Side-chain substitutions in a minibinder for a Phycisphaerae anti-sigma factor antagonist

A protein surface that mixes nonpolar side chains with charged ones poses two problems at once. A binder has to fit the nonpolar part closely enough to displace water, while leaving each polar group either a partner or access to solvent. The site studied here, on an anti-sigma factor antagonist from Phycisphaerae, is a mostly helical surface of this kind.

The target sequence, which may be one domain of the protein: MNDRTPLKVTTSDHDGARVLHPQGEIGYQEAPEFRTFVRAAFDAKPRAVVVDLGGVAYMGTPGVATLVEGLQISKRVGIPLVVAAMNDRVRAIFEIARLHTVFKIAASVDEAVKP

The starting design, a helical minibinder of 64 residues: SEEERYLRALAEFLRLIDRFREEIERLPREEREEFRREMMRYARRFGRELGEEVVRKLFRAFVQ

The two are predicted to dock like this:
């Protein structure tokens, strides 16, 4: 019946930055839950929101749209959003969409959480 | 701003592509090519805001 890896999102805090750790795939069925975590992260009014993509093997268009929505929130409320640890597949989509010119991108979570 | 317009258009386009993908998978095989052409024609409306290269490459990455 369900042959997809379920999405699991955990959070951590690092010097006032809120880090989201999605694990699995972010497609159509997973995007609403992922969006909830992203919005909750900004609602906590951290120094920065970091999305750790190291555990994300695949991101469909709804997942990418959710990150774009997150960037719009970031700009509206003045809290930086950093995406970290993208694999080559996800990074290629960002580059096609020219998202690499508007997102802060870090190679690792450690880099992303630096003030 | 121009960046805000770009991001809004991109989010709309990505949602459209997702709906298109779902619809084409439900069509008989013989209807898929004509529907894909219609959707690409519609998708090109985003070319002014996103650039034609972005529209074309994302469409092919996710629809094809």
């Amino acid at each position: 019946m369900n042959d997809r890896t379920p999405l699991k999102v955990t959070t951590s805090d690092h010097d006032g930055a809120r880090v989201l750790h999605p694990q699995g795939e972010i497609g159509y069925q997973e995007a609403p839950e992922f969006r909830t975590f992203v919005r909750a992260a900004f609602d906590a009014k951290p120094r920065a929101v970091v999305v750790d993509l190291g555990g994300v093997a695949y991101m469909g268009t709804p997942g990418v749209a959710t990150l774009v929505e997150g960037l719009q929130i970031s700009k509206r409320v003045g809290i930086p959003l950093v995406v970290a640890a993208m694999n080559d597949r996800v990074r290629a989509i960002f580059e096609i969409a020219r998202l690499h010119t508007v997102f802060k991108i870090a190679a690792s979570v450690d880099e992303a959480v630096k003030p | 701003s121009e960046e805000e317009r770009y991001l809004r258009a991109l989010a709309e386009f990505l949602r459209l592509i997702d709906r298109f993908r779902e619809e084409i998978e439900r069509l008989p095989r013989e209807e898929r090519e004509e529907f894909r052409r219609e959707m690409m024609r519609y998708a090109r409306r985003f070319g002014r805001e996103l650039g034609e290269e972005v529209v074309r490459k994302l469409f092919r990455a996710f629809v094809q």

Binding was never measured, and all structures and outcomes here came from a model that predicts structure.

At the start, the binder's first helix ran from target K75 and V102, past V68 and A65, to T61 and P62. Its third helix lay against target I93, I96, A97 and R98 and also reached G60 and T61. In each trial a script made a substitution in the best design so far, called the parent, and the result was compared with that parent.

Trial 1 made A61F in the binder's third helix, and predicted affinity stayed about the same. The alanine had only grazed target I93, whereas the phenylalanine ring lay against R89, I93 and I96. Covering more nonpolar surface often helps, and the contacts did not show why it brought no gain here. The starting design remained the parent.

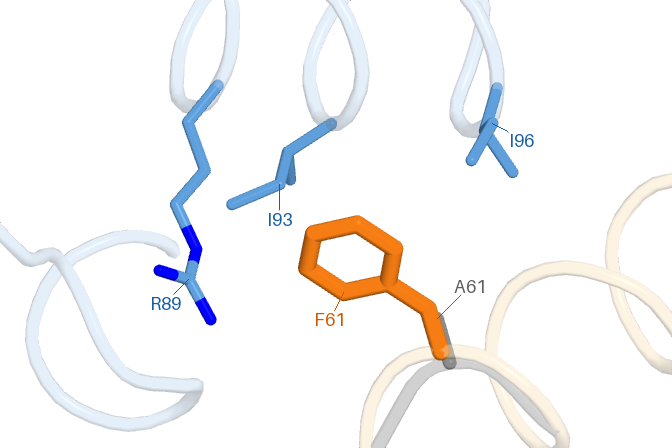
A61F with target R89, I93 and I96, showing the old side chain in gray, the new one in orange and the target's residues in blue. Dashes in these pictures mark polar contacts in a single prediction; the text counts only contacts that most of the models share.

Trial 2, L10Y in the first helix, came out far behind in the prediction. The leucine had rested on target A97 and L99, both nonpolar. The tyrosine variant could not be placed reliably on the target, so its contacts were unknown. A longer, rigid side chain ending in a hydroxyl may have been too large or too polar for that space.

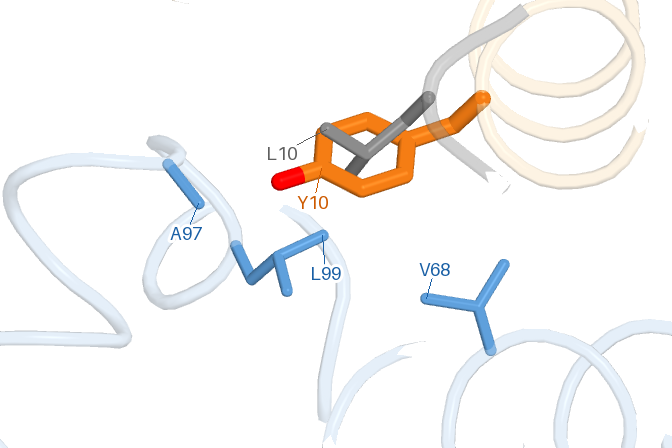
L10Y with target V68, A97 and L99.

With V54A in the third helix, trial 3 was predicted to bind more weakly. The valine had leaned on target R98, while the alanine made only marginal contact with I96. Arginine has a hydrocarbon stretch below its charged tip that can pair with a nonpolar neighbor, and a lone methyl group was probably too short to reach it.

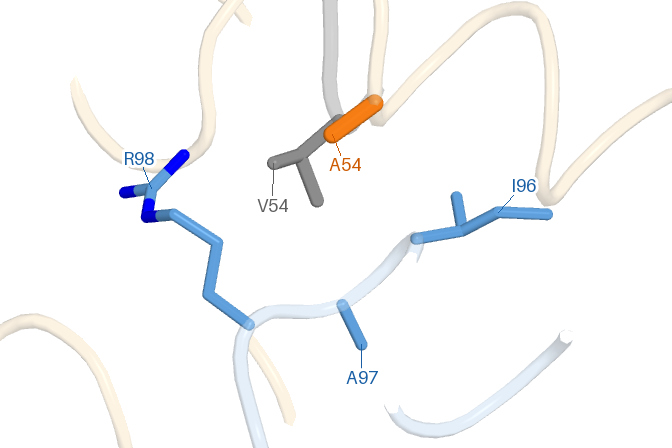
V54A near target I96, A97 and R98.

Trial 4 made V54Y at the same position, and predicted affinity fell steeply. The tyrosine kept the valine's contact with target R98, lay against A97 and hydrogen-bonded to the A97 backbone, but the binder as a whole shifted. Binder Y6 lost its own bond to that backbone, binder L10 left A97, and binder E3 left target V102.

In the shifted pose, binder E3 and A11 settled against target K75 and V68 respectively, and binder R15 came close to another positive charge, target R35. The large ring seemed to have gained its local contacts at the expense of the wider fit. Valine was retained.

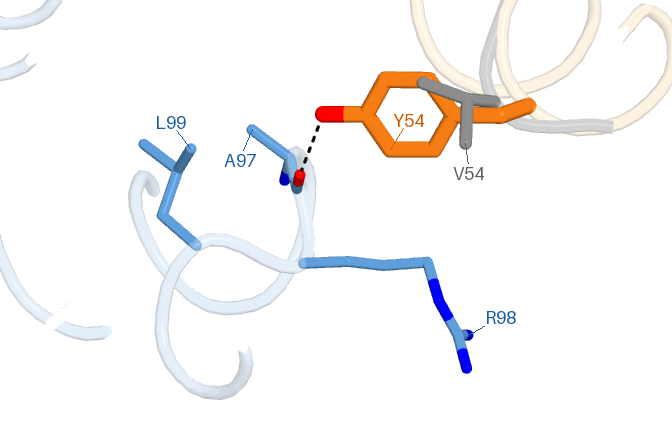
V54Y with target A97, R98 and L99, the old binder superimposed on the new pose.

In trial 5, L14I in the first helix made the modelled interaction much weaker. The leucine had spanned target T61, V64 and A65. Isoleucine kept T61 and V64 but lost A65, and a new hydrogen bond from binder D18 to target T61 did not compensate. The two side chains are isomers, with isoleucine branching closer to the backbone, so the result suggested that shape mattered here as well as nonpolar character.

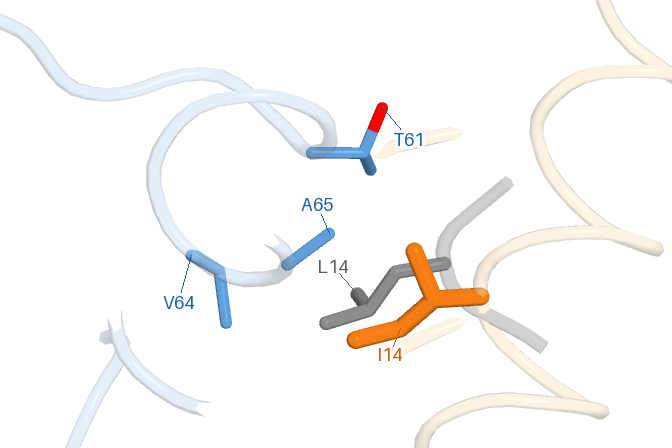
L14I beside target T61, V64 and A65.

Trial 6, L14K, was predicted to bind far more weakly than the parent. Where leucine had fitted against target T61, V64 and A65, the lysine variant gave no dependable bound arrangement. A likely reason was the cost of pulling a charged amine out of water into an uncharged patch. Leucine stayed at position 14.

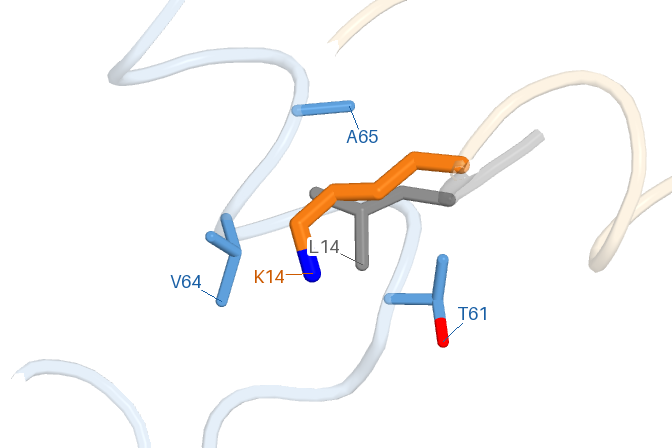
L14K with target T61, V64 and A65.

Trial 7 made Y6F in the first helix, and the design came out far behind in the prediction. The tyrosine had hydrogen-bonded to the backbone of target A97. Phenylalanine, which has the same ring without the hydroxyl, merely brushed that residue. So large an effect from one missing oxygen pointed to the hydrogen bond as an anchor for this part of the helix.

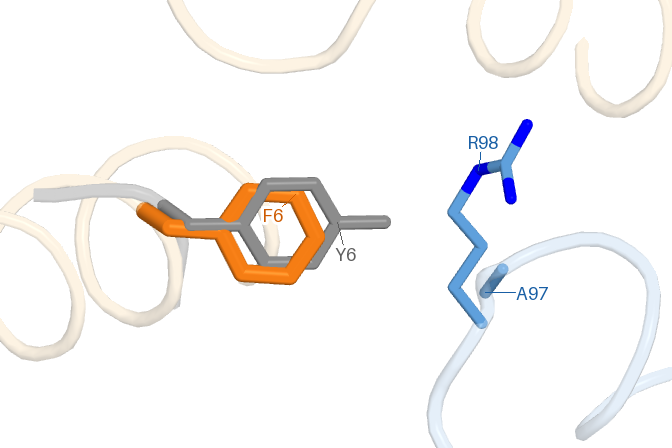
Y6F near target A97 and R98.

With Y6W in trial 8, predicted affinity again fell sharply. Tryptophan spread across target A97, R98, L99 and V102, but it did not reproduce the tyrosine's bond to the A97 backbone. Taken with Y6F, this suggested that a broad aromatic surface could not replace a well-aimed polar group. Neither substitution was kept.

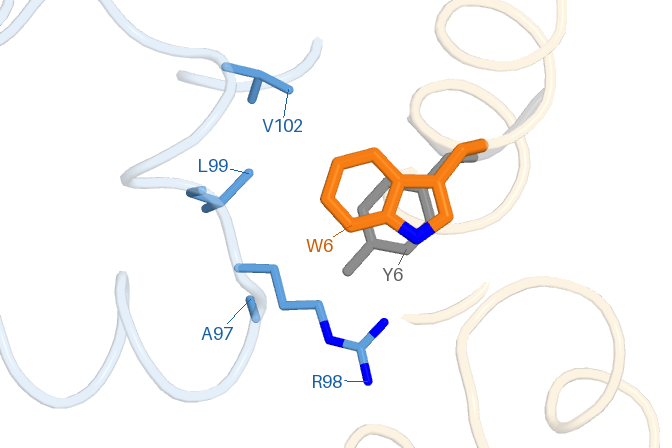
Y6W with target A97, R98, L99 and V102.

Trial 9, D18T in the first helix, left the modelled interaction about as strong as before. The aspartate had sat against target P62. Threonine held that contact, reached Y28 and hydrogen-bonded to T61, while binder E22 also met target Y28. These additions did not explain the level result, and the parent kept its aspartate.

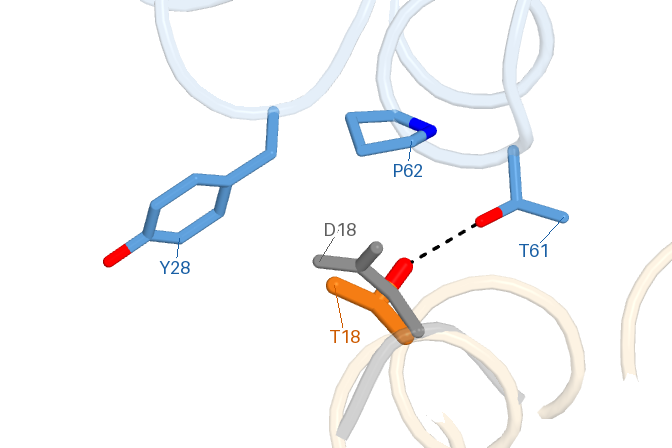
D18T beside target Y28, T61 and P62.

In trial 10, L7E in the first helix came out roughly even with the parent in the prediction. The leucine had touched target V68 and L71. Glutamate lay along V68 and Q72 and formed a salt bridge with K75. Elsewhere, binder E3 lost target V102, and binder R15 met target A65 but also approached the like charge of R35. The new ion pair may have offset the lost nonpolar contacts and that repulsion. The substitution was not carried forward.

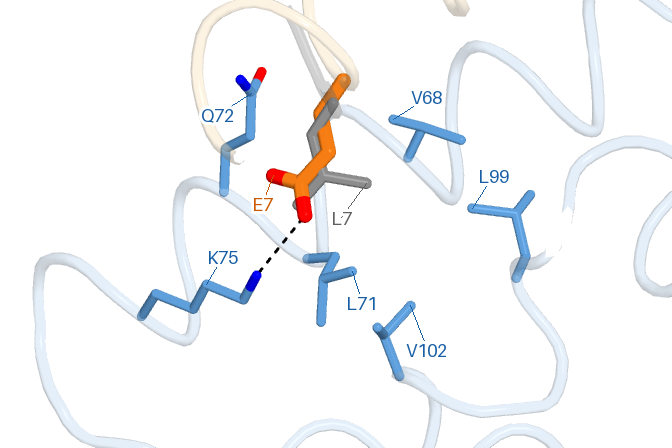
L7E with target V68, L71, Q72, K75, L99 and V102.

Trial 11 made D18S, with no appreciable change in predicted affinity. Serine touched target P62 as aspartate had, and binder E22 again gained contact with target Y28. Since aspartate, threonine and serine all fared alike, position 18 appeared to accept small polar side chains without needing a negative charge. The parent was unchanged.

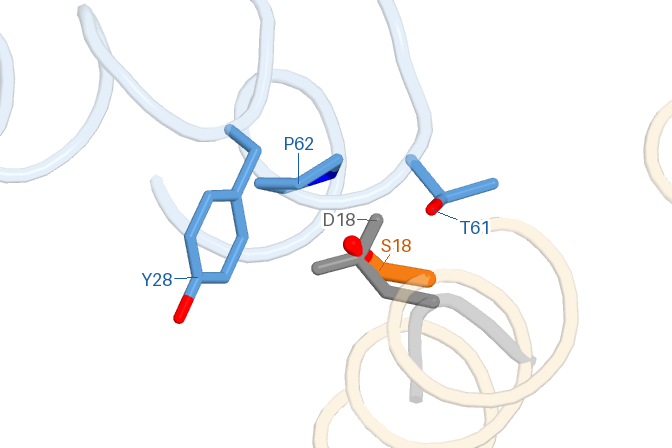
D18S near target Y28, T61 and P62.

After L7N in trial 12, the modelled interaction got far weaker. The leucine had covered target V68 and L71, but the asparagine variant had no trustworthy pose from which to read contacts. Polarity alone was an unlikely cause, because glutamate had been tolerated. Asparagine is shorter than glutamate and uncharged, so it may have supplied neither the nonpolar surface of leucine nor a salt bridge to target K75.

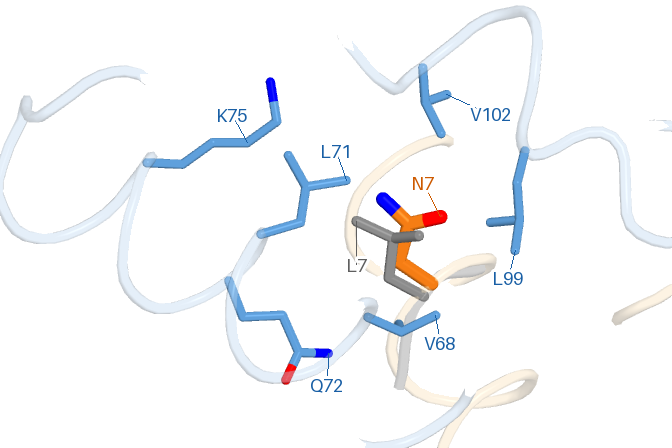
L7N with target V68, L71, Q72, K75, L99 and V102.

Trial 13 placed L50W in the second helix, and predicted affinity fell. The leucine had scarcely reached target R98, whereas the variant made a backbone hydrogen bond with it. Binder E22 gained target Y28, but binder L58 lost its contact with target A97. Making room for the bulky ring may have eased the third helix away from that spot. L50 was retained.

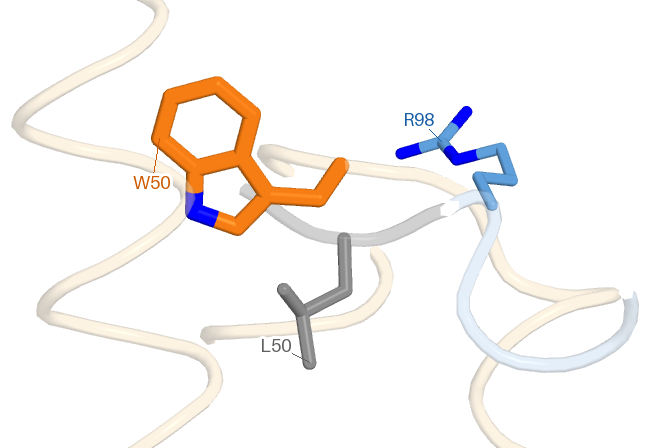
L50W beside target R98.

Trial 14, A11L in the first helix, was predicted to bind more tightly. The alanine had only skimmed target V68, while leucine extended onto A65, V68 and E69, on neighboring turns of a target helix. It probably filled space that the methyl group had left open, shielding nonpolar surface with a residue well suited to a helix. Binder L7 lost contact with target L71, but the balance was favorable, and the A11L design became the parent.

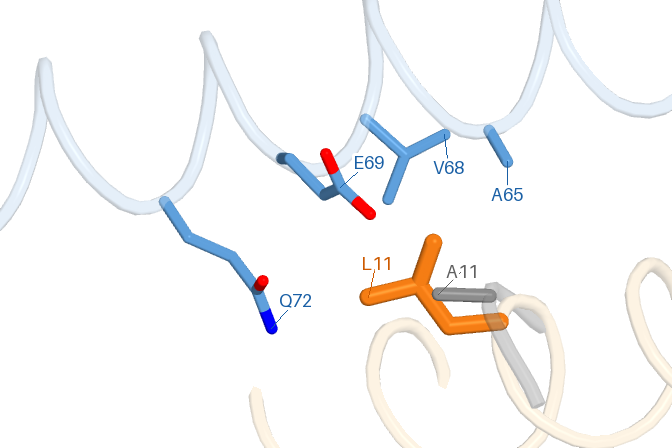
A11L with target A65, V68, E69 and Q72.

Trial 15 added L50Y to this new parent and came out behind in the prediction. As with tryptophan, the leucine's faint contact with target R98 gave way to a backbone hydrogen bond, and binder L58 came off target A97. Binder D18 and E22 both gained target Y28 without making up the difference. The repeated pattern supported the idea that a large ring at position 50 disturbed the third helix, and the substitution was dropped.

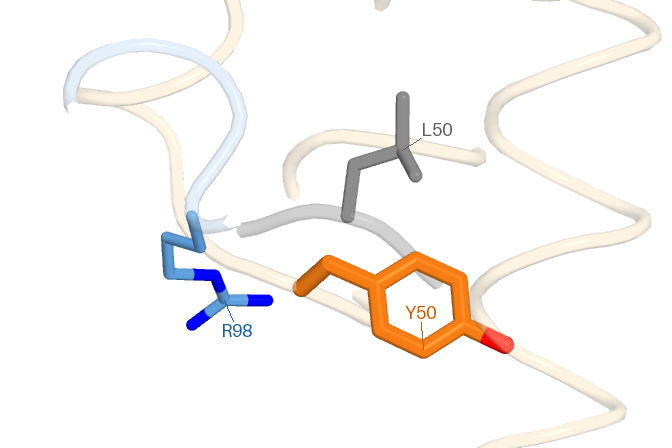
L50Y beside target R98.

With E22R in the first helix, predicted affinity rose in trial 16. The glutamate had hardly met target Y28, whereas arginine lay against it. Binder D18 also reached Y28, and binder L14 gained a backbone hydrogen bond with target T61. Arginine's long chain and flat, positive tip generally suit an aromatic ring. That chemistry, or a closer seating of the helix, may explain the gain, since glutamate had touched Y28 in earlier variants that did not improve. E22R was carried forward, making A11L/E22R the parent.

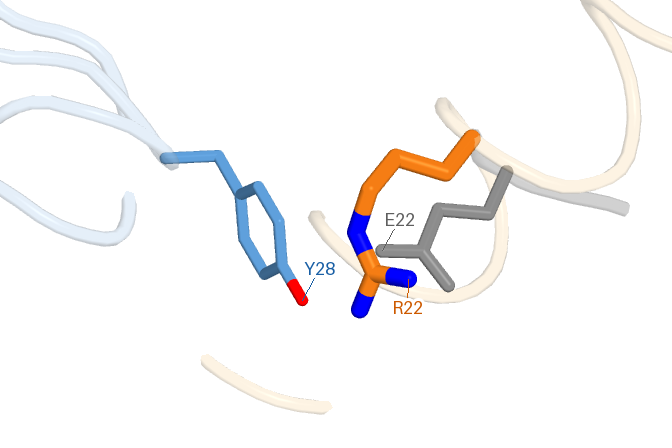
E22R beside target Y28.

Trial 17 made F62Y in the third helix, and the design was predicted to bind about as tightly as the parent. The phenylalanine had rested on target G60, T61 and I93. Tyrosine preserved those contacts, added Y58 and hydrogen-bonded to the backbone of M59. The new bond may only have repaid the cost of taking the hydroxyl out of water. Phenylalanine was kept.

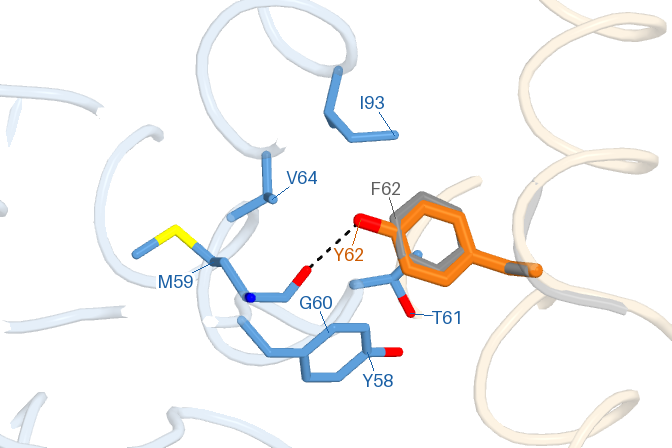
F62Y with target Y58, M59, G60, T61, V64 and I93.

The best design overall was A11L/E22R, which came out far ahead of the starting design in the prediction and had a confidently modelled interface. In that complex, binder R15 also formed a salt bridge with target E69, and binder Y6 lay against target R98 while keeping its bond to A97. No trial isolated the contribution of either added contact.

The final sequence: SEEERYLRALLEFLRLIDRFRREIERLPREEREEFRREMMRYARRFGRELGEEVVRKLFRAFVQ

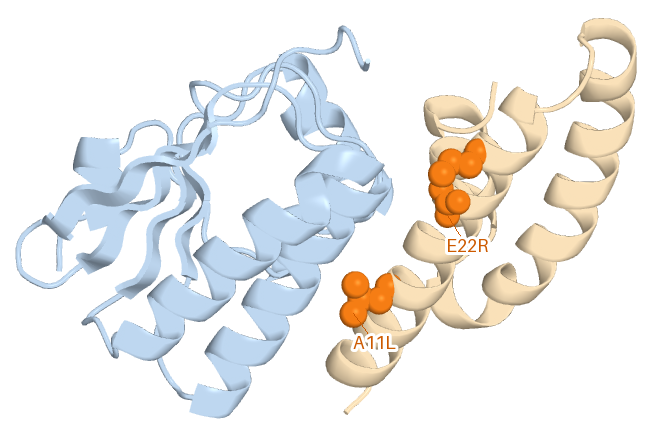
The whole final complex, with the target in pale blue, the binder in pale orange and the side chains changed by A11L/E22R as orange spheres.

For this target, the predictions favored a helix presenting a row of leucines: binder L10 on target A97 and L99, binder L11 on A65, V68 and E69, and binder L14 on T61, V64 and A65. Toward one end they favored tyrosine at binder position 6, bonded to the backbone of target A97, and toward the other, arginine at position 22 against target Y28. On the third helix, valine at position 54 suited target R98 better than alanine or tyrosine did. Binder K57, L58 and F62 covered the patch around target I93, I96 and A97, although K57 and L58 were never varied.

The predictions left some freedom in the binder, accepting leucine or glutamate at position 7, a small polar residue at 18, alanine or phenylalanine at 61, and phenylalanine or tyrosine at 62. They went against removing the hydroxyl at 6, asparagine at 7, isoleucine or lysine at 14, and the aromatic rings tried at 10, 50 and 54. Extra contacts alone were a poor guide. The favored designs reached farther onto the target while preserving the fit of L14 and the contacts around target A97.